Our target was CutA, a bacterial cation tolerance protein. The site was a largely helical surface that also took in both ends of the chain.

The target sequence: MPHTDAVVVMTTVASPDEGATLVRALLERRLIACGTLLPGSRSLYRWEGRIADEQETVILMKTRSAVLHALERAFAELHPYKVPELLALEVQWGLEKYVNWINDETSMALLS

We began with a helical minibinder of 74 residues: QPYVLVSEAEVEALKAAIRAGDRAEALRLLKEFNARQRRKLEAAKSDEERRAILESLERMFDDVLEFRERLQNQ

Folding the sequences together gives this model.
């Protein structure tokens, strides 16, 4: 079990521009502290009897577990895919000042 | 109540500060709350205790967020 409330949330979108739009909207709502876009990814998966091979942008977001229900609701509103990748990875350990920053940034959602 | 991390009084104080538009007081309460919860999470000795702390944080966040959103729609 983690010693912090921090999580890394993973999702994918079709393009860096869609990724920036999503991340900006989530930052404006204070549901994430930051988002890192990793363009140039290839996603391979089975779909309708074939192996799809799509170019995607991976997004890694820093937030905390307390926010995840609100983030899920925001994804339903904002994410361009009908069924998006939305996975939270626990942060076992983080630099104290960095984790505090994540907590402060996402607490501001309650004040916006 | 070893797993009750956020008292009803703390939540109501935070909601009162938000309703009053007292942003400085609301921020102070949130920073104190976050500091206390971090210390409890770091001191927890079992996965059960950690899970309870995290679930309590989630419930508080959802409750206060919903309150703020309803206030904005009035």
């Amino acid at each position: 079990m983690p010693h912090t409330d921090a999580v890394v949330v993973m999702t994918t979108v079709a393009s860096p521009d869609e990724g920036a739009t999503l991340v900006r909207a989530l930052l404006e709502r204070r549901l994430i502290a930051c988002g890192t876009l990793l363009p140039g990814s290839r996603s391979l998966y089975r779909w309708e009897g074939r192996i799809a091979d799509e170019q995607e942008t991976v997004i890694l977001m820093k937030t905390r577990s307390a926010v995840l229900h609100a983030l899920e609701r925001a994804f339903a509103e904002l994410h361009p895919y009908k069924v998006p990748e939305l996975l939270a990875l626990e942060v076992q350990w983080g630099l104290e000042k960095y984790v505090n920053w994540i907590n402060d940034e996402t607490s501001m959602a309650l004040l916006s | 109540q070893p797993y009750v991390l956020v008292s009803e009084a703390e939540v109501e104080a935070l909601k009162a500060a938000i309703r009053a538009g007292d942003r400085a007081e609301a921020l102070r309460l949130l920073k104190e709350f976050n500091a206390r919860q971090r210390r409890k999470l770091e001191a927890a000795k079992s996965d059960e205790e950690r899970r309870a702390i995290l679930e309590s944080l989630e419930r508080m966040f959802d409750d206060v967020l919903e309150f703020r959103e309803r206030l904005q729609n009035q």

Every structure and outcome here came from computation, and none was measured. Each design mutated the best binder so far, which we will call the reference. At the outset, the binder's second and third helices lay against the target's N-terminus, its helix around Ala66 and His69, and its tail from Ser107 to Ser112.

## Design 1: Glu58

Mutating glutamate 58 to tryptophan was predicted to be harmful. On the binder's third helix, glutamate had rested against the target's Ala66 and His69 and hydrogen-bonded to the histidine. Tryptophan kept both neighbours but bonded to the backbone of target Ser65 instead, while binder Phe61 lost touch with target Ala109. The bulky ring may have disturbed the fit.

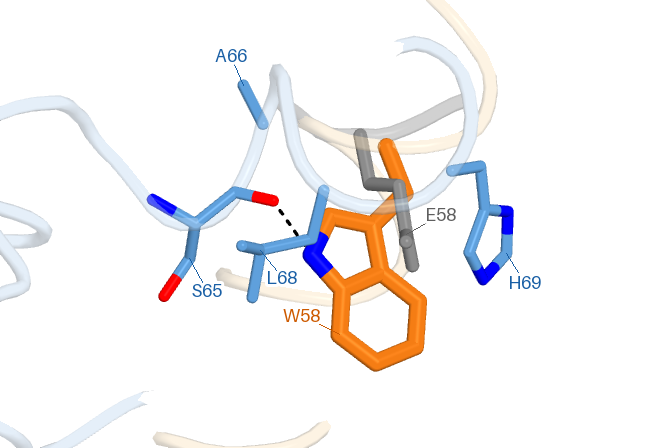
Glutamate 58 (gray) to tryptophan (orange), with target Ser65, Ala66 and His69 in blue. Dashes in these pictures mark polar contacts in a single prediction; a bond that most other predictions lack is treated as absent in the text.

## Design 2: Arg51 and Arg68

With arginine 51 to phenylalanine and arginine 68 to serine, predicted binding was far weaker. Arg51 had only grazed target Met1, whereas Arg68 had bonded to the target's Ala109 backbone and lain along Leu110 to Ser112. No reliable pose emerged. Serine probably lacked the reach to hold that tail, though neither mutation was tested alone.

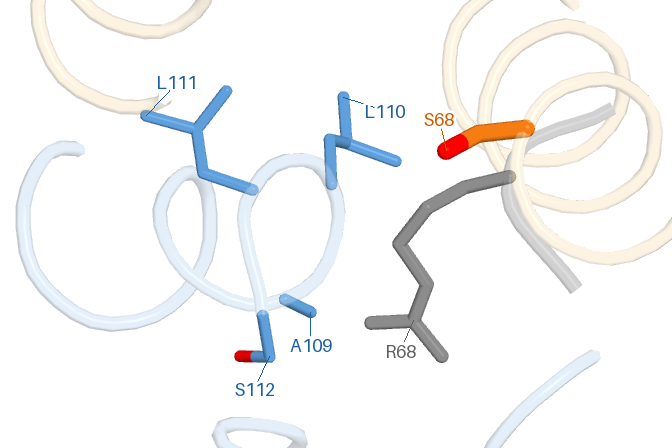
Arginine 68 to serine, overlaid on the earlier pose beside target Ala109 to Ser112.

## Design 3: Asp62

Aspartate 62 to alanine gave a binder predicted to bind more weakly. The hydrogen bond to target His69 vanished, and alanine found no lasting partner. Binder Phe61 also lost target Ala109, and new contacts from the second helix apparently did not compensate.

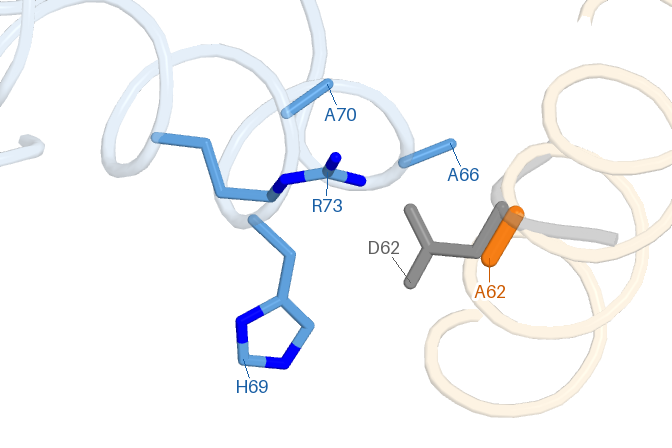
Aspartate 62 to alanine, near target Ala66, His69 and Ala70.

## Design 4: Glu58

Changing glutamate 58 to histidine was predicted to be harmful. The ring still touched target Ala66 and His69, but without the hydrogen bond. A flexible polar side chain may suit this spot better than a ring.

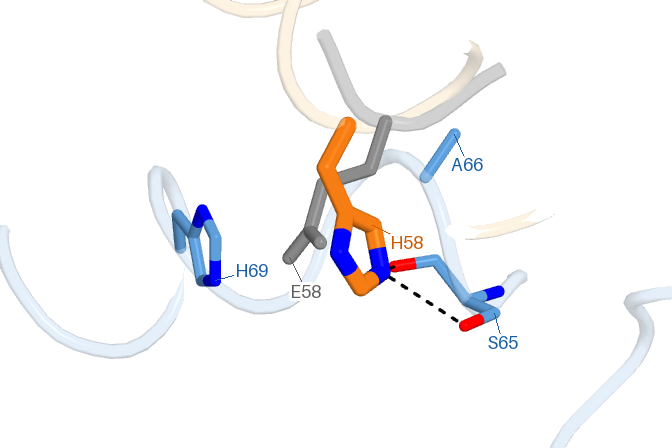
Glutamate 58 to histidine, with target Ser65, Ala66 and His69.

## Design 5: Asn34

Asparagine 34 to alanine was predicted to be very harmful. From the second helix, the amide had hydrogen-bonded to target Ser107, which a methyl group cannot do. The binder could no longer be placed with confidence, suggesting that this small polar residue helped anchor it.

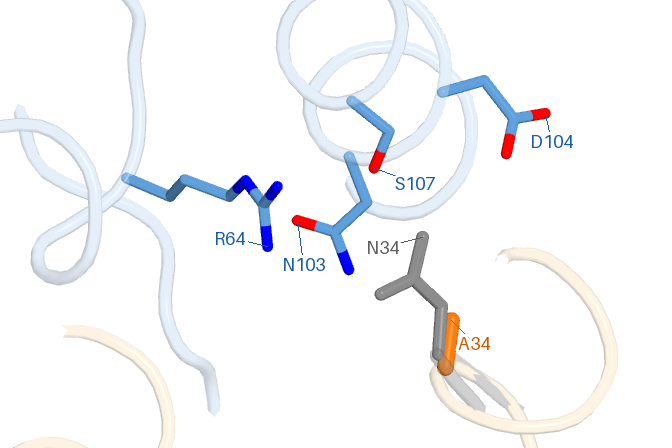
Asparagine 34 to alanine, overlaid on the earlier pose near target Arg64 and Ser107.

## Design 6: Ile18 and Val64

Pairing isoleucine 18 to methionine with valine 64 to tryptophan greatly weakened predicted binding. Ile18, on the first helix, had brushed target Leu110 and Leu111, and Val64 had sat against that same Leu110. Tryptophan may have been too large there, but no dependable structure showed this.

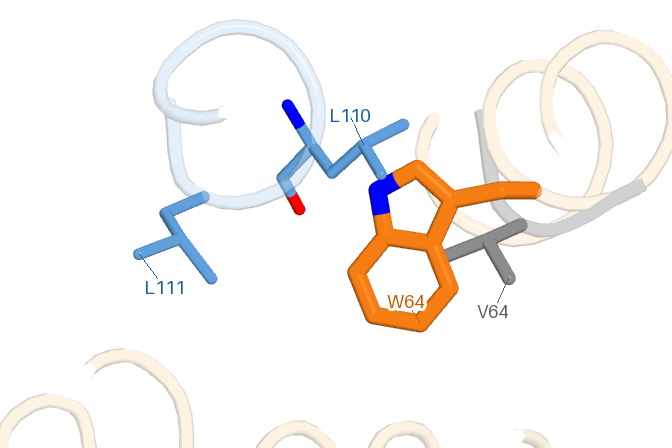
Valine 64 to tryptophan, overlaid on the earlier pose beside target Leu110 and Leu111.

## Design 7: Asp47 and Phe61

Aspartate 47 to histidine and phenylalanine 61 to leucine were together predicted to be very harmful, leaving the pose uncertain. Asp47 had bonded to the backbone of target Met1. Phe61 had spanned the target's Ala66, Val67, Ala109 and Leu110, a bridge between helix and tail that the smaller leucine might not manage.

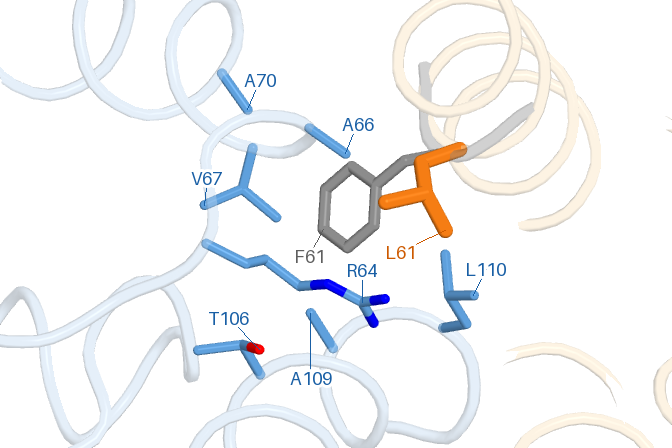
Phenylalanine 61 to leucine, among target Ala66, Val67, Ala109 and Leu110.

## Design 8: Arg50 and Arg68

The binder carrying arginine 50 to proline and arginine 68 to aspartate was predicted to bind far more weakly. Arg50 had touched target Met1 and Arg68 had held the tail, but now there was no convincing pose. Proline tends to break helices, and aspartate cannot donate hydrogen bonds as arginine does, so either could have been responsible.

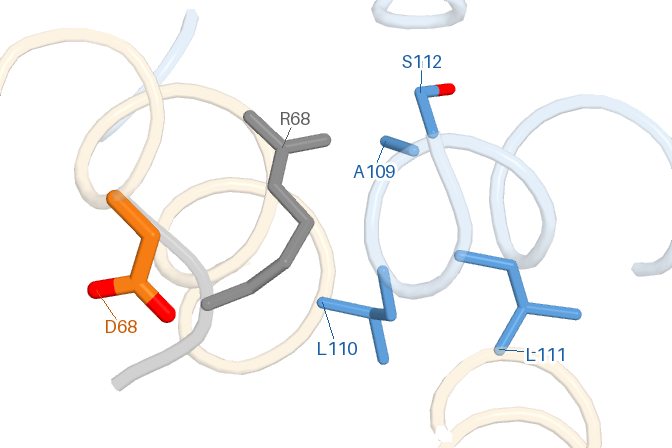
Arginine 68 to aspartate, overlaid on the earlier pose along target Ala109 to Ser112.

## Design 9: Glu58 and Leu65

Glutamate 58 to glutamine, with leucine 65 to tyrosine, was predicted to be helpful. Glutamine stayed against target Ala66 and His69, moving its hydrogen bond to the target's Ser65 backbone. Where leucine had met only target Leu110, tyrosine's broad ring also reached the target's Leu31, Ala70 and Ala109. Nearby, binder Glu69 gained a salt bridge to target Arg73. The wider packing was a plausible cause, though the mutations were not separated. Both entered the new reference.

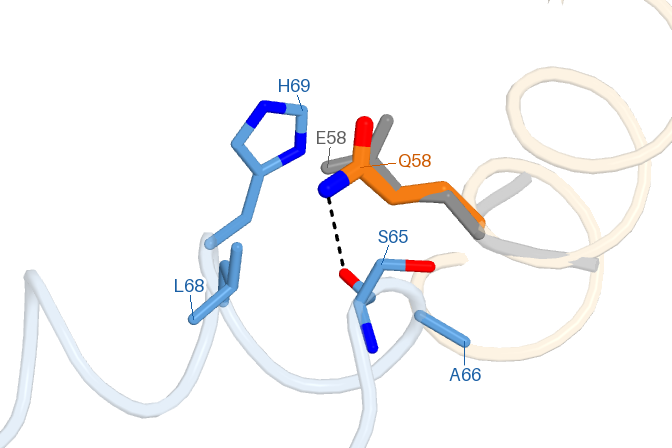
Glutamate 58 to glutamine, with target Ser65, Ala66 and His69.

## Design 10: Val64 and Glu69

Predicted binding fell sharply with valine 64 to serine and glutamate 69 to alanine, and the placement became unreliable. The first put a polar group where valine had met the target's greasy Leu110, and the second removed the charge paired with target Arg73. Either loss could have mattered.

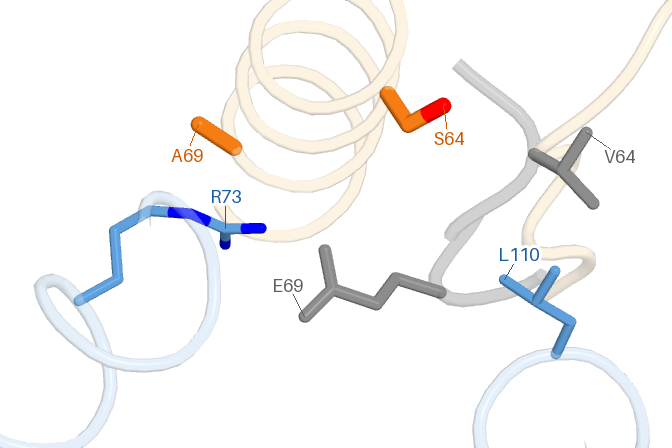
Valine 64 to serine and glutamate 69 to alanine, overlaid on the earlier pose with target Arg73 and Leu110.

## Design 11: Asn34 and Val64

Asparagine 34 to histidine plus valine 64 to tyrosine was predicted to be very harmful. Rings replaced the compact side chains that had met target Ser107 and Leu110. They may have crowded the tail, though no trustworthy pose was available to check.

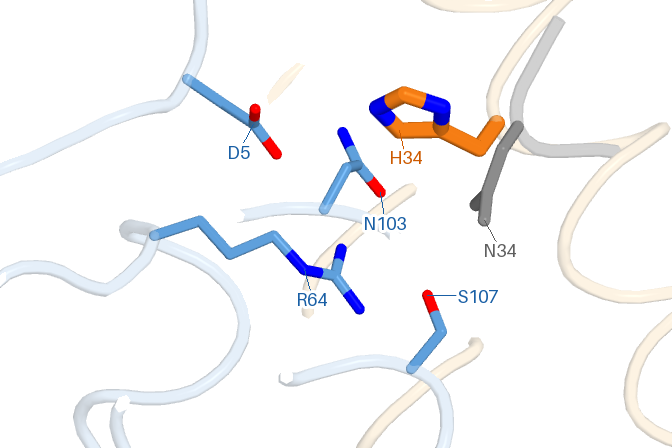
Asparagine 34 to histidine, overlaid on the earlier pose near target Arg64 and Ser107.

## Design 12: Glu69

Shortening glutamate 69 to aspartate was predicted to be harmless, and the reference stayed. The salt bridge to target Arg73 disappeared, while binder Arg68 gained a bond to the target's Ser112 backbone. The bridge thus seemed dispensable, hinting that the serine had been the greater problem in design 10.

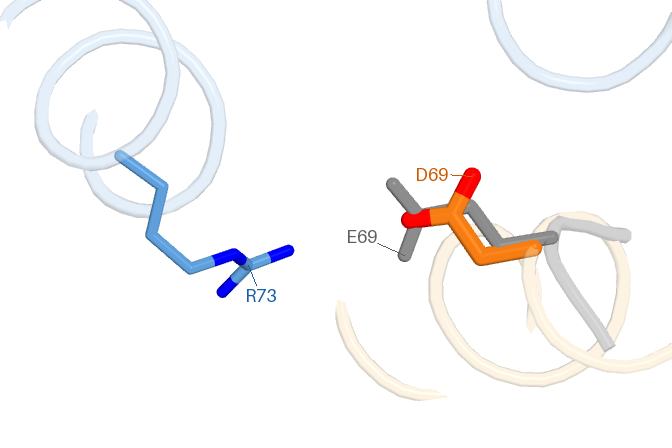
Glutamate 69 to aspartate, with target Arg73.

## Design 13: Arg38 and Ala52

Arginine 38 to lysine and alanine 52 to glutamine left predicted binding about the same, and were not kept. Position 38 swapped a hydrogen bond with target Asn100 for a salt bridge with target Glu96, perhaps an even trade. Position 52 made no consistent contact before or after.

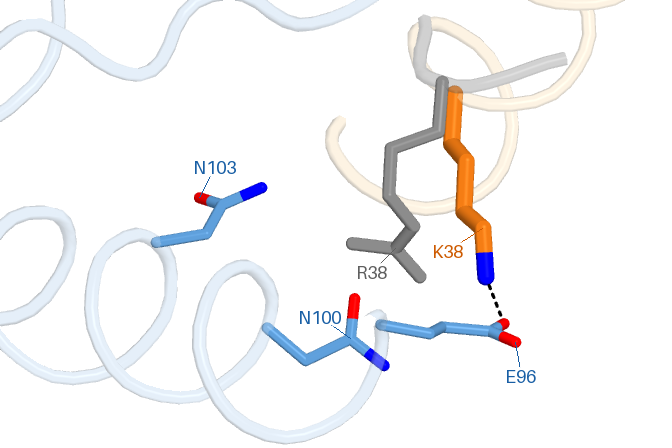
Arginine 38 to lysine, near target Glu96 and Asn100.

## Design 14: Gln58 and Phe61

With glutamine 58 to phenylalanine and phenylalanine 61 to leucine, the binder was predicted to bind far more weakly. It gave up both the amide that bonded to target Ser65 and the ring that bridged helix and tail. The pose was unresolved, and the blame could not be divided.

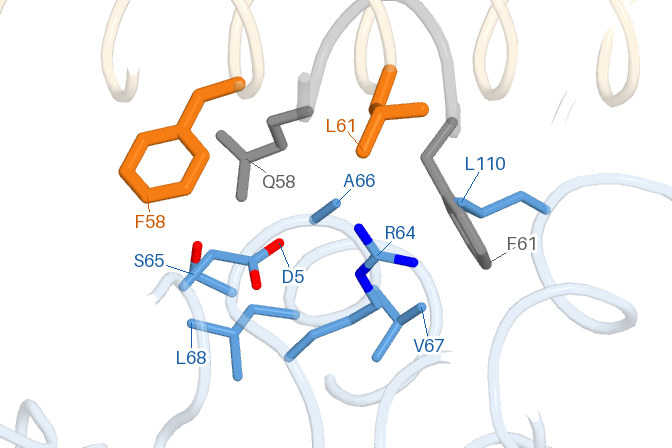
Glutamine 58 to phenylalanine and phenylalanine 61 to leucine, with target Ser65, Ala66, Val67 and Leu110.

## Design 15: Ile18 and Phe61

Isoleucine 18 to valine, alongside phenylalanine 61 to leucine, was predicted to be very harmful. Both trimmed hydrophobic side chains at the tail, where Ile18 had leaned on target Leu111. Leucine at 61 had now accompanied an uncertain pose with three different partner mutations, making it the likely culprit, though it was never tried alone.

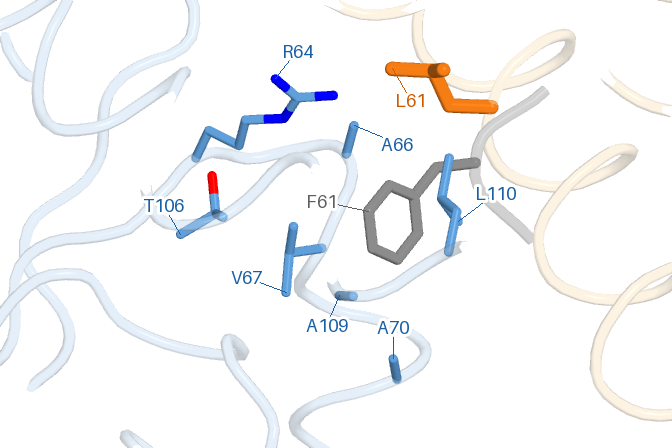
Phenylalanine 61 to leucine, beside target Ala66, Val67, Ala109 and Leu110.

## Design 16: Leu54

Mutating leucine 54 to lysine gave a binder predicted to bind far more tightly. Leucine had simply rested on target Asp5. Lysine kept that contact and added a hydrogen bond to the target's Thr4 backbone, and its positive charge probably suited the acidic neighbour better.

The second helix gained too: binder Lys31 formed a salt bridge with target Asp104, while binder Asn34 and Gln37 bonded to target Arg64 and Asp5, respectively. This became the reference.

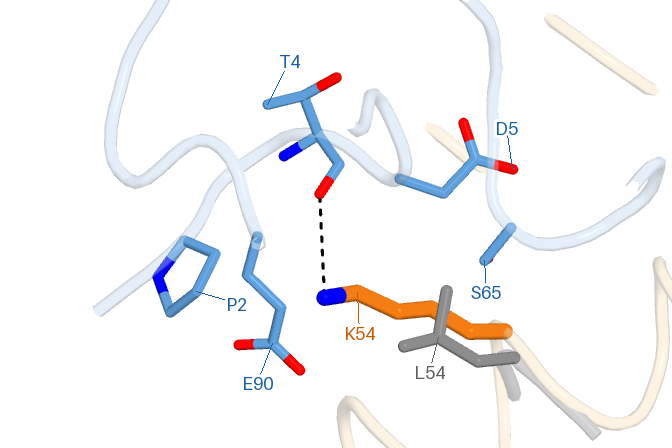
Leucine 54 to lysine, with target Pro2, Thr4, Asp5 and Glu90.

## Design 17: Gln58 and Val64

Glutamine 58 to tyrosine and valine 64 to methionine were predicted to be very harmful. Methionine still met target Leu110, and tyrosine still met target Ala66 and His69, but the bond to the target's Ser65 backbone was gone. Binder Asn34 and Gln37 also released target Arg64 and Asp5, as though the added bulk had shifted the binder.

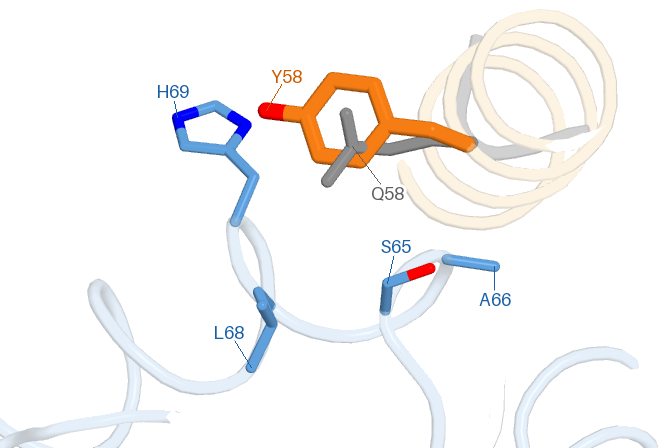
Glutamine 58 to tyrosine, with target Ser65, Ala66 and His69.

## Design 18: Arg38 and Asp62

Combining arginine 38 to lysine with aspartate 62 to phenylalanine made predicted binding much weaker. Lysine kept the salt bridge this reference had with target Glu96 but lost target Asn100. Phenylalanine lay against target His69 and Ala70 without aspartate's hydrogen bond, and despite some new contacts nearby, binder Phe61 lost target Ala109. Designs 3 and 13 pointed to position 62 as the likelier cause.

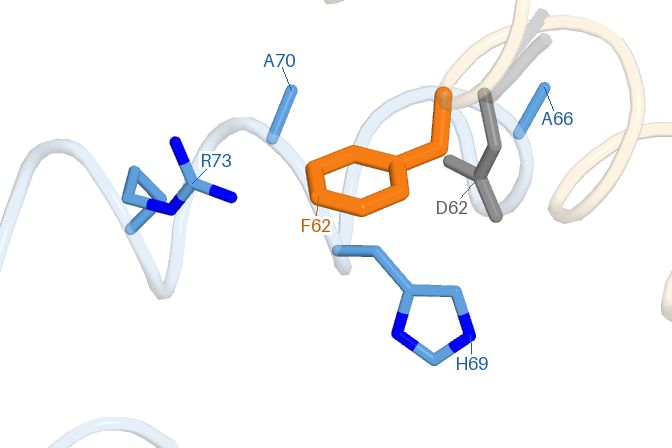
Aspartate 62 to phenylalanine, near target His69, Ala70 and Arg73.

## What the predictions favored

The best binder was design 16, predicted to bind far more tightly than the start. It carried glutamate 58 to glutamine, leucine 65 to tyrosine and leucine 54 to lysine.

Its sequence: QPYVLVSEAEVEALKAAIRAGDRAEALRLLKEFNARQRRKLEAAKSDEERRAIKESLQRMFDDVYEFRERLQNQ

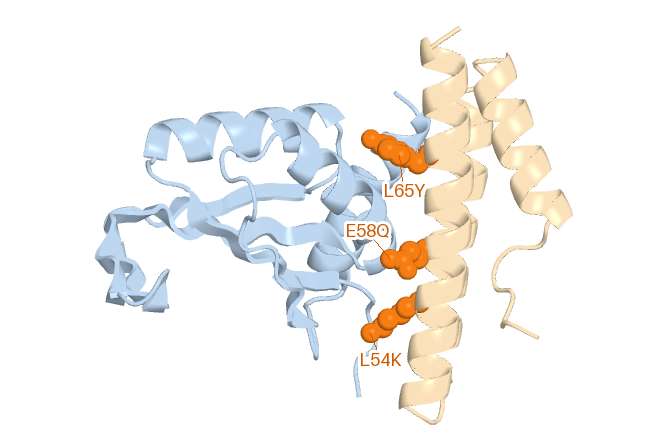
The final complex, with the target pale blue, the binder pale orange and the mutated side chains as orange spheres.

So what did CutA want? The predictions favored a hydrophobic centre around the target's Leu110 and Leu111. On the binder, that meant aromatic rings at 61 and 65 bridging the target's helix and tail, a compact valine at 64, and support from Leu27 and Leu30, with the long Arg68 bonding to the tail's backbone.

Around that centre they favored polar binder residues: lysine at 54 by target Thr4 and Asp5, asparagine at 34 for target Ser107 and Arg64, glutamine at 58 for the target's Ser65 backbone, and aspartate at 62 for target His69. Binder positions 38 and 69 appeared to tolerate conservative swaps.

The predictions argued against rings at 58 and against removing the hydrogen-bonding groups at 34 or 62. On the less direct evidence of paired mutations, they also discouraged shrinking Phe61 or Arg68, or making Val64 bulky or polar.